# Design review: a minibinder for an Aeromonas MPN-family protein

The target was a Mov34/MPN/PAD-1 family protein from Aeromonas, possibly a single domain of it. Its site comprised an exposed strand edge, a largely hydrophobic patch beside an aspartate, and a flanking helix.

Target sequence: MKCHDEFVTYTSAELRGMYIHIPKRIISLLSKYMQGGSMNEAGGMLFGSLRNNSLYILTATEPSHEDKFHRFSISMNKEKMQKRIDDMYYNHKQHYVGDWHTHPENKPSPSPQDLLTAKGFLSNQDALNYFAMIIVSCISFSESYIGLCDRSKEYIFHVQE

Starting binder, 81 residues: RRRREYPVRLVSPDGRREAKFKLFIPDDDDSDAFEDAVAELDARLDAFDGGDDVRVEFDPDADAAAARRLVRAVLLRLLRR

Predicted complex (target, then binder):
Amino acid sequence: MKCHDEFVTYTSAELRGMYIHIPKRIISLLSKYMQGGSMNEAGGMLFGSLRNNSLYILTATEPSHEDKFHRFSISMNKEKMQKRIDDMYYNHKQHYVGDWHTHPENKPSPSPQDLLTAKGFLSNQDALNYFAMIIVSCISFSESYIGLCDRSKEYIFHVQE
Amino acid sequence: RRRREYPVRLVSPDGRREAKFKLFIPDDDDSDAFEDAVAELDARLDAFDGGDDVRVEFDPDADAAAARRLVRAVLLRLLRR
């Protein structure tokens, strides 16, 4: 945990007592990818920790140069992705807690496929009960979708206060 | 089985191994079709010897966003805890 991070805190009426904390630096990072006129969405992994019903989202990965050029040829870098997940835990004590991506919509929400993908991942995990999703708005991060899903439903989070 | 299938090609990193098959790539909200497509692609990747840098090449006539969602769903299922 960085002692100089300023966090934005999110809560959900549907999942009381759970908090999502996102550093302003992560919000700024993701905001750089707002899908204003691009045909391709950007996306990556979210890493952080869950303690005492507070999820801290501390690291977001960014797309590589190769990811931007290959619409119909998709690299499945399973071992590279797994190595990054292992390295984040080993070196930084951060877990893979969710994904982010951009949408060309003002007020995005996850698709049914997004939810099925998160459910599939959770079904292969014993220790992780929630998968976080950040879907970055094309007009403002404040309009972005911030949420968690478990194996059955999703919970929408909003800025506290 | 689904009605329209698209050619899909798996390619090893050095380009010397490949596998070709047809796959239904759901582009709508049919959850059962998506789960079936995920399972089919997963099985094909497993049979391909599961290399860590497999490229999945889709027919340009397929919906690129749908193909990407399918690959991501499979990739996340392959991750270890």

The binder's third strand paired with the target's backbone at Phe72, Ile74 and Met76. Its second helix and tail ran past target Asp99 toward Tyr96 and Phe121, while its first helix met target Gln113 and Leu116.

All structures and binding outcomes here are computational estimates, and none was measured. Each step made one change to the parent, meaning the best design up to that point.

## The second helix and the tail

Step 1 changed arginine 69 to serine in the binder's second helix, where the arginine rested against target Gln113. Predicted binding was about the same, and the parent was kept. Serine still touched Gln113, suggesting that this contact needed neither length nor charge.

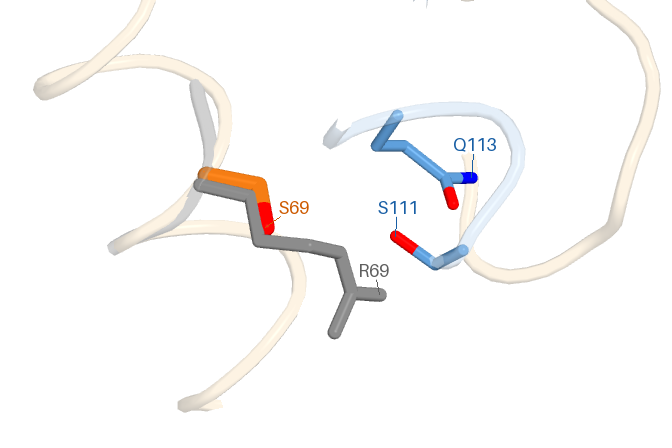
Arginine 69 to serine, with the old side chain in gray, the new one in orange, and target Ser111 and Gln113 in blue. Dashes in these pictures mark polar contacts in a single prediction; the text counts only contacts that most of the models share.

Step 2 changed leucine 79 to threonine in the binder's tail. The leucine lay among target Met81, Gln82, Ile85, Tyr96 and Phe121. The change was expected neither to help nor to hurt, and was not adopted. Threonine kept only the aromatic contacts, but hydrogen bonds appeared from binder Asp53 to target Asn77 and from binder Arg55 to target Ser75, perhaps offsetting the lost packing.

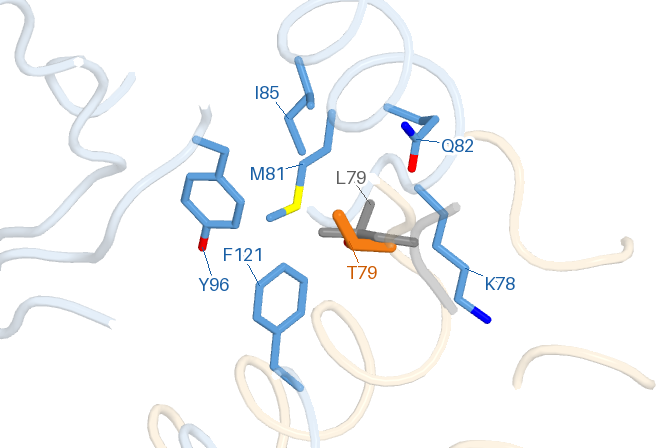
Leucine 79 to threonine, among target Met81, Gln82, Ile85, Tyr96 and Phe121.

Step 3 changed arginine 72 to glutamate in the second helix, where the arginine formed a salt bridge with target Asp99. The variant was predicted to bind far more weakly and was dropped. It could not be placed reliably on the target. A likely cause was the exchange of an attractive charge pair for two acids that repel.

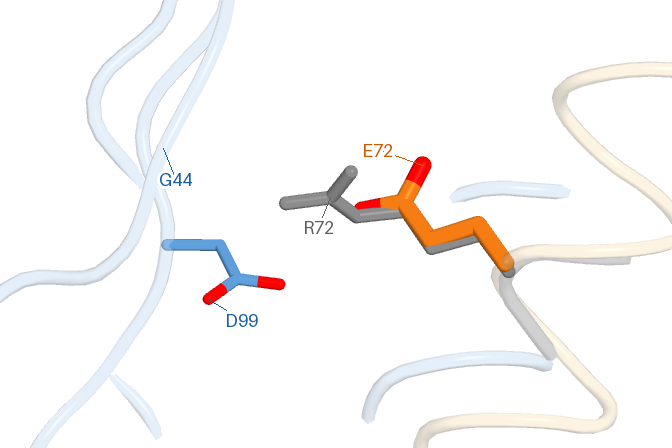
Arginine 72 to glutamate, with target Gly44 and Asp99.

Step 4 changed leucine 78 to arginine at the end of that helix, where the leucine leaned on target Lys78. This was expected to help, and the variant became the parent. Arginine still lay against the lysine, and binder Arg72 gained a hydrogen bond to target Tyr96. Arginine's hydrocarbon stem can pack while its charged tip reaches water, which may explain why it suited a place beside another positive residue.

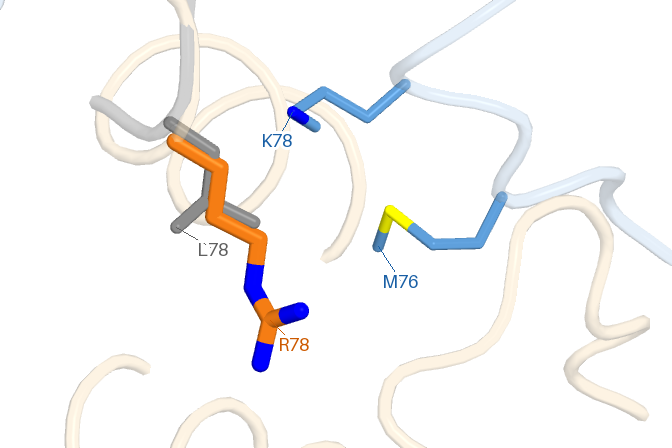
Leucine 78 to arginine, beside target Met76 and Lys78.

Step 5 changed leucine 79 to alanine. In the new parent, this tail leucine touched target Lys78, Met81, Gln82 and Ile85. By the model, the variant was far less likely to bind, so leucine stayed. No dependable bound arrangement emerged. Since threonine had been tolerated in the earlier parent, a lone methyl group probably fell below the bulk this patch needed.

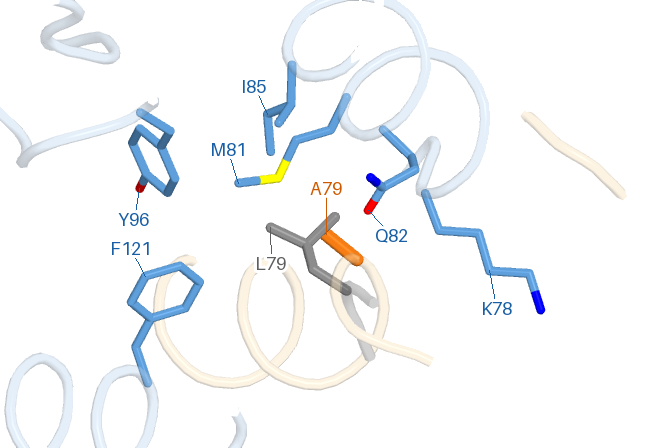
Leucine 79 to alanine, with target Lys78, Met81, Gln82 and Ile85.

## The strand edge and the flanking helix

Step 6 changed proline 26 to lysine in a binder loop that only grazed target Gln113. Predicted binding was essentially unchanged, and the parent stood. Lysine was just as peripheral, and some contacts shifted around target Asn77 and Lys78 without evident benefit.

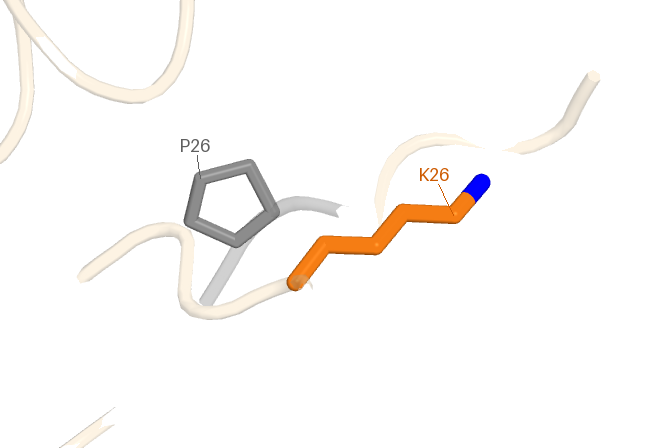
Proline 26 to lysine, with no target residue near enough to be drawn.

Step 7 changed arginine 55 to tyrosine in the binder's third strand, where the arginine made a hydrogen bond to target Ser73. The change was expected to hurt and was discarded. Tyrosine rested on target Ser75 instead, and binder Ala64 lost contact with target Phe72. Ring packing was apparently a poor substitute for a hydrogen bond on this polar face of the strand.

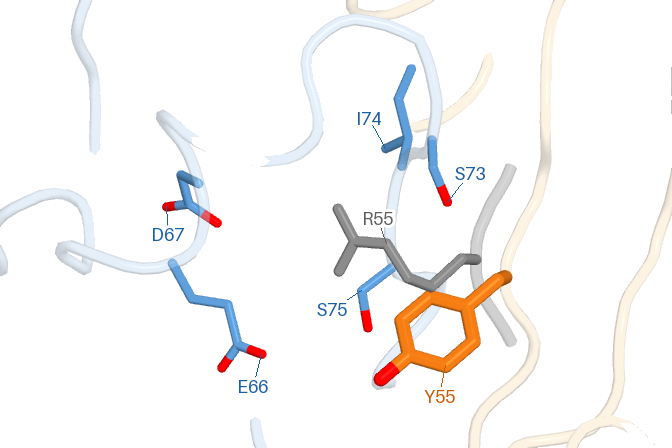
Arginine 55 to tyrosine, across from target Ser73, Ile74 and Ser75.

Step 8 changed arginine 69 to lysine in the second helix; in this parent, the arginine touched target Ser111. The variant was about as likely to bind, by the model, and was not kept. Lysine formed a hydrogen bond with Ser111 and contacted target Gln113. Together with the serine result, this pointed to a permissive position.

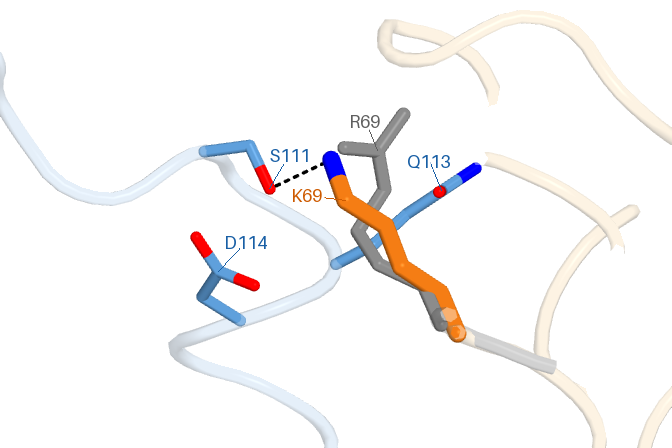
Arginine 69 to lysine, near target Ser111, Gln113 and Asp114.

Step 9 changed valine 54 to aspartate in the third strand, where the valine's backbone paired with that of target Met76. No real difference in binding was predicted, and valine remained. The backbone hydrogen bond survived, probably because it depended little on the side chain. A new salt bridge from binder Asp52 to target Lys78 came with lost packing elsewhere.

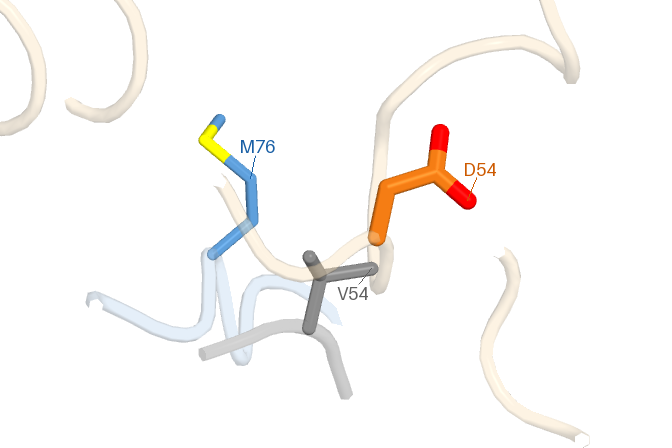
Valine 54 to aspartate, next to target Met76.

Step 10 changed serine 31 to phenylalanine in the binder's first helix, where the serine scarcely reached target Leu116. The variant was predicted to bind more weakly and was set aside. The ring did settle against Leu116, normally a favorable hydrophobic pairing, so the contacts did not explain the loss.

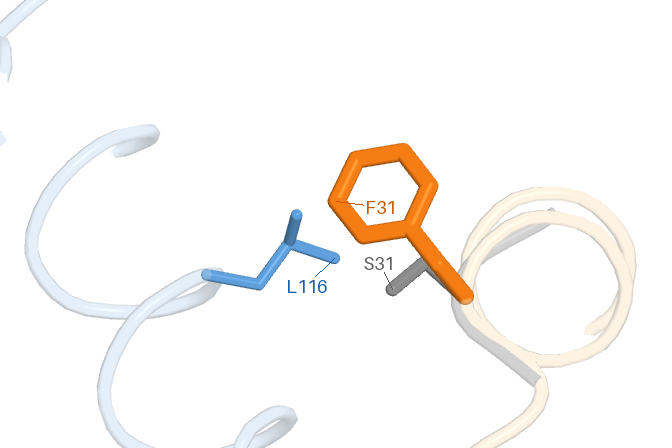
Serine 31 to phenylalanine, beside target Leu116.

## Around target Asp99 and Leu116

Step 11 changed arginine 72 to methionine. This binder arginine now had both the salt bridge to target Asp99 and the hydrogen bond to target Tyr96. The change was expected to hurt badly and was rejected. Methionine made neither bond and only brushed target Asp99 and Thr117. Because it introduced no negative charge, losing the arginine's interactions seemed enough to do the damage.

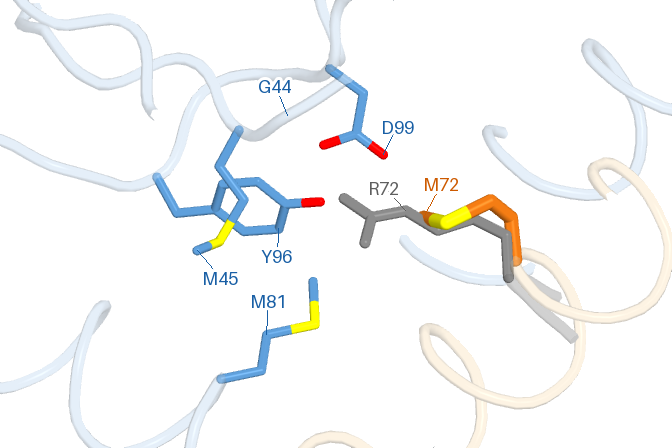
Arginine 72 to methionine, with target Met45, Met81, Tyr96 and Asp99.

Step 12 changed glutamate 35 to aspartate in the first helix, at the fringe of target Leu116. Predicted binding held level, and the parent was retained. The shorter acid also made little contact, consistent with a minor role. Target Gln113 exchanged a hydrogen bond with the backbone of binder Asp28 for one with binder Arg69.

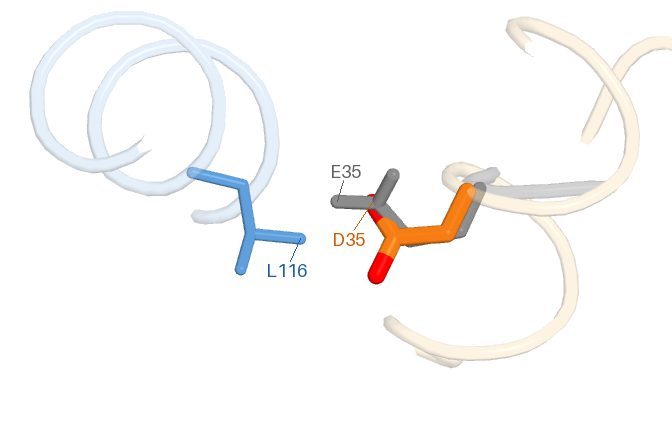
Glutamate 35 to aspartate, near target Leu116.

Step 13 changed phenylalanine 34 to leucine in the same helix, where the ring covered target Gln113 and Leu116. The expected effect was neutral, and the change was not carried forward. Leucine kept both contacts and added target Pro112, suggesting that a smaller hydrophobic group could serve in place of the ring.

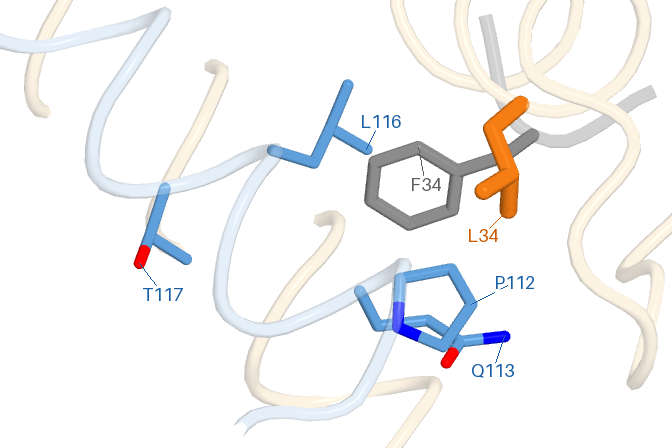
Phenylalanine 34 to leucine, against target Pro112, Gln113, Leu116 and Thr117.

## From target Ile74 to the aromatic patch

Step 14 changed alanine 67 to methionine in the second helix, where the alanine had only glancing contact with target Ile74. The variant was predicted to bind more tightly and became the parent. Methionine itself hardly touched Ile74 either, so its own contacts did not explain the gain. Elsewhere, binder Phe58, Arg78 and Leu79 gained packing against target Phe72, Met76 and Tyr96, respectively. The larger side chain may have adjusted how the binder sat.

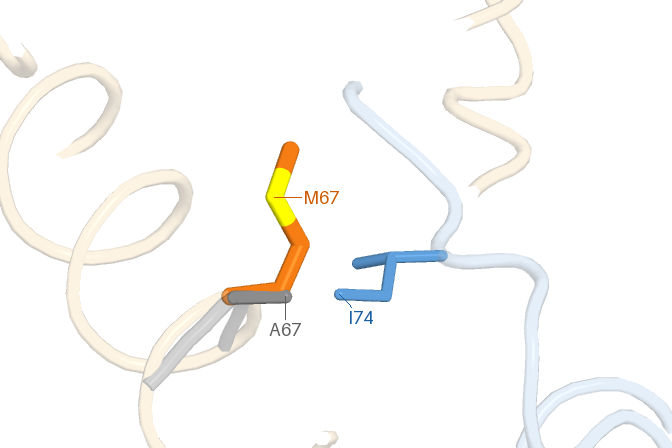
Alanine 67 to methionine, near target Ile74.

Step 15 changed leucine 76 to tyrosine in the second helix, where the leucine nestled against target Tyr96, Thr117 and Phe121. By the model, this design was far less likely to bind, and it was dropped. Tyrosine touched target Met81, Thr117, Phe121 and Phe131 and made hydrogen bonds to target Tyr96 and Asp99. However, binder Arg72 lost its bond to Tyr96, and binder Arg80 lost a salt bridge to target Glu79. The tyrosine may have crowded the patch and competed for Arg72's partners.

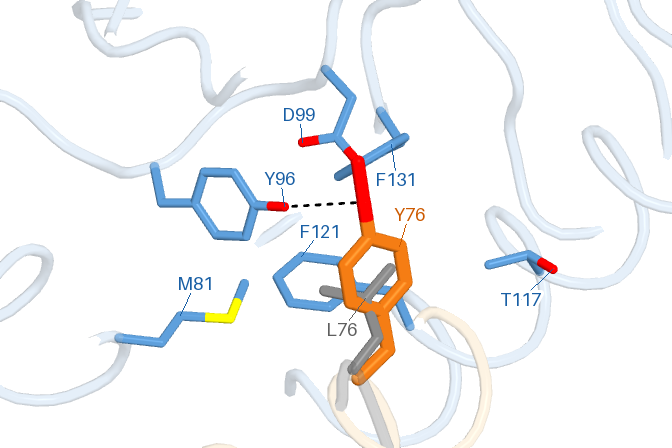
Leucine 76 to tyrosine, among target Tyr96, Asp99, Thr117, Phe121 and Phe131.

Step 16 changed arginine 72 to phenylalanine, at the binder position bonded to target Asp99 and Tyr96. Much weaker binding was predicted, and arginine stayed. The ring lay against target Asp99 and Thr117 but replaced neither bond. As with glutamate and methionine, the likely problem was that the aspartate had lost its positive partner.

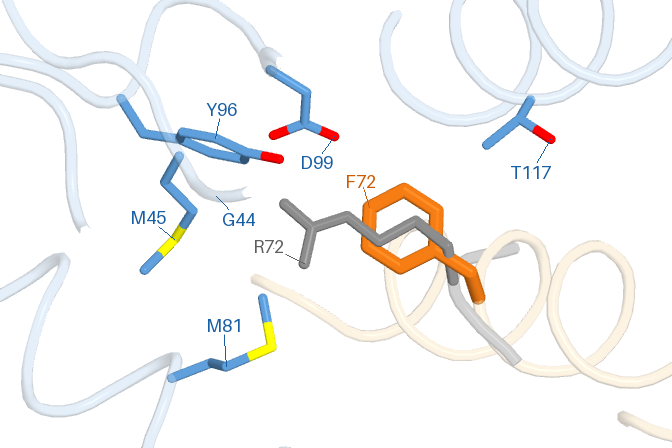
Arginine 72 to phenylalanine, with target Tyr96, Asp99 and Thr117.

Step 17 changed arginine 81 to methionine at the binder's C terminus, where the arginine formed a salt bridge with target Asp126. This was expected to hurt, and the parent was kept. Methionine lay against target His95, Tyr96, Phe121 and Gln125, with a backbone hydrogen bond to Gln125, while contacts around binder Asp52 rearranged. The added packing apparently did not repay the lost charge pair.

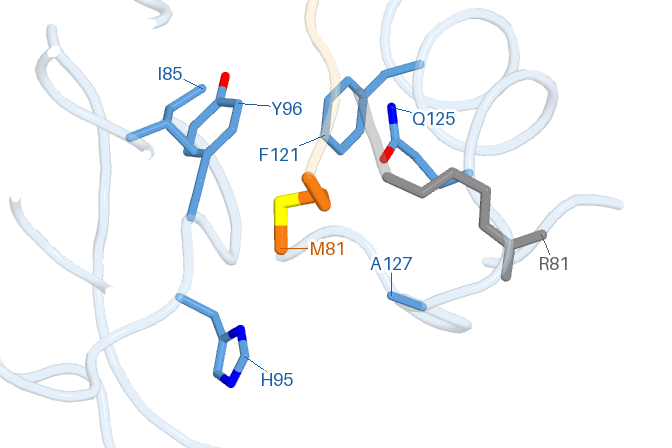
Arginine 81 to methionine, with the old binder laid onto the new pose near target His95, Tyr96, Phe121 and Gln125.

## The whole interface

The best design came from step 14 and carried two changes, leucine 78 to arginine and alanine 67 to methionine. It was predicted to bind far more tightly than the starting binder, and its interface was modelled with confidence.

Final binder: RRRREYPVRLVSPDGRREAKFKLFIPDDDDSDAFEDAVAELDARLDAFDGGDDVRVEFDPDADAAAMRRLVRAVLLRRLRR

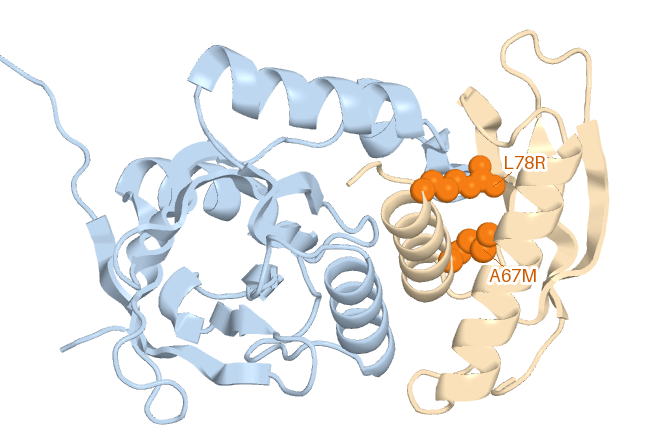
The final complex, with the target in pale blue, the binder in pale orange, and side chains that differ from the start as orange spheres.

The predictions most clearly favored arginine at binder position 72, paired with target Asp99 and Tyr96. Acidic, aliphatic and aromatic replacements were all expected to hurt greatly. Nearby, the model preferred leucine to the larger, hydroxyl-bearing tyrosine at binder position 76. Binder position 79 appeared to need some bulk, accepting leucine or threonine but not alanine.

Along the strand edge, the favored design paired the backbone of binder Val54, Val56 and Phe58 with target Met76, Ile74 and Phe72. The predictions preferred arginine at binder positions 55 and 81, where it could reach polar partners, and at 78, where it packed against target Met76 and Lys78. They also favored methionine at binder position 67, probably for an indirect effect.

Binder positions 26, 34, 35, 54 and 69 tolerated the substitutions tried, with no predicted gain. The model argued against phenylalanine at binder position 31, and more broadly against giving up a salt bridge or hydrogen bond at positions 55, 72 or 81 in return for extra packing.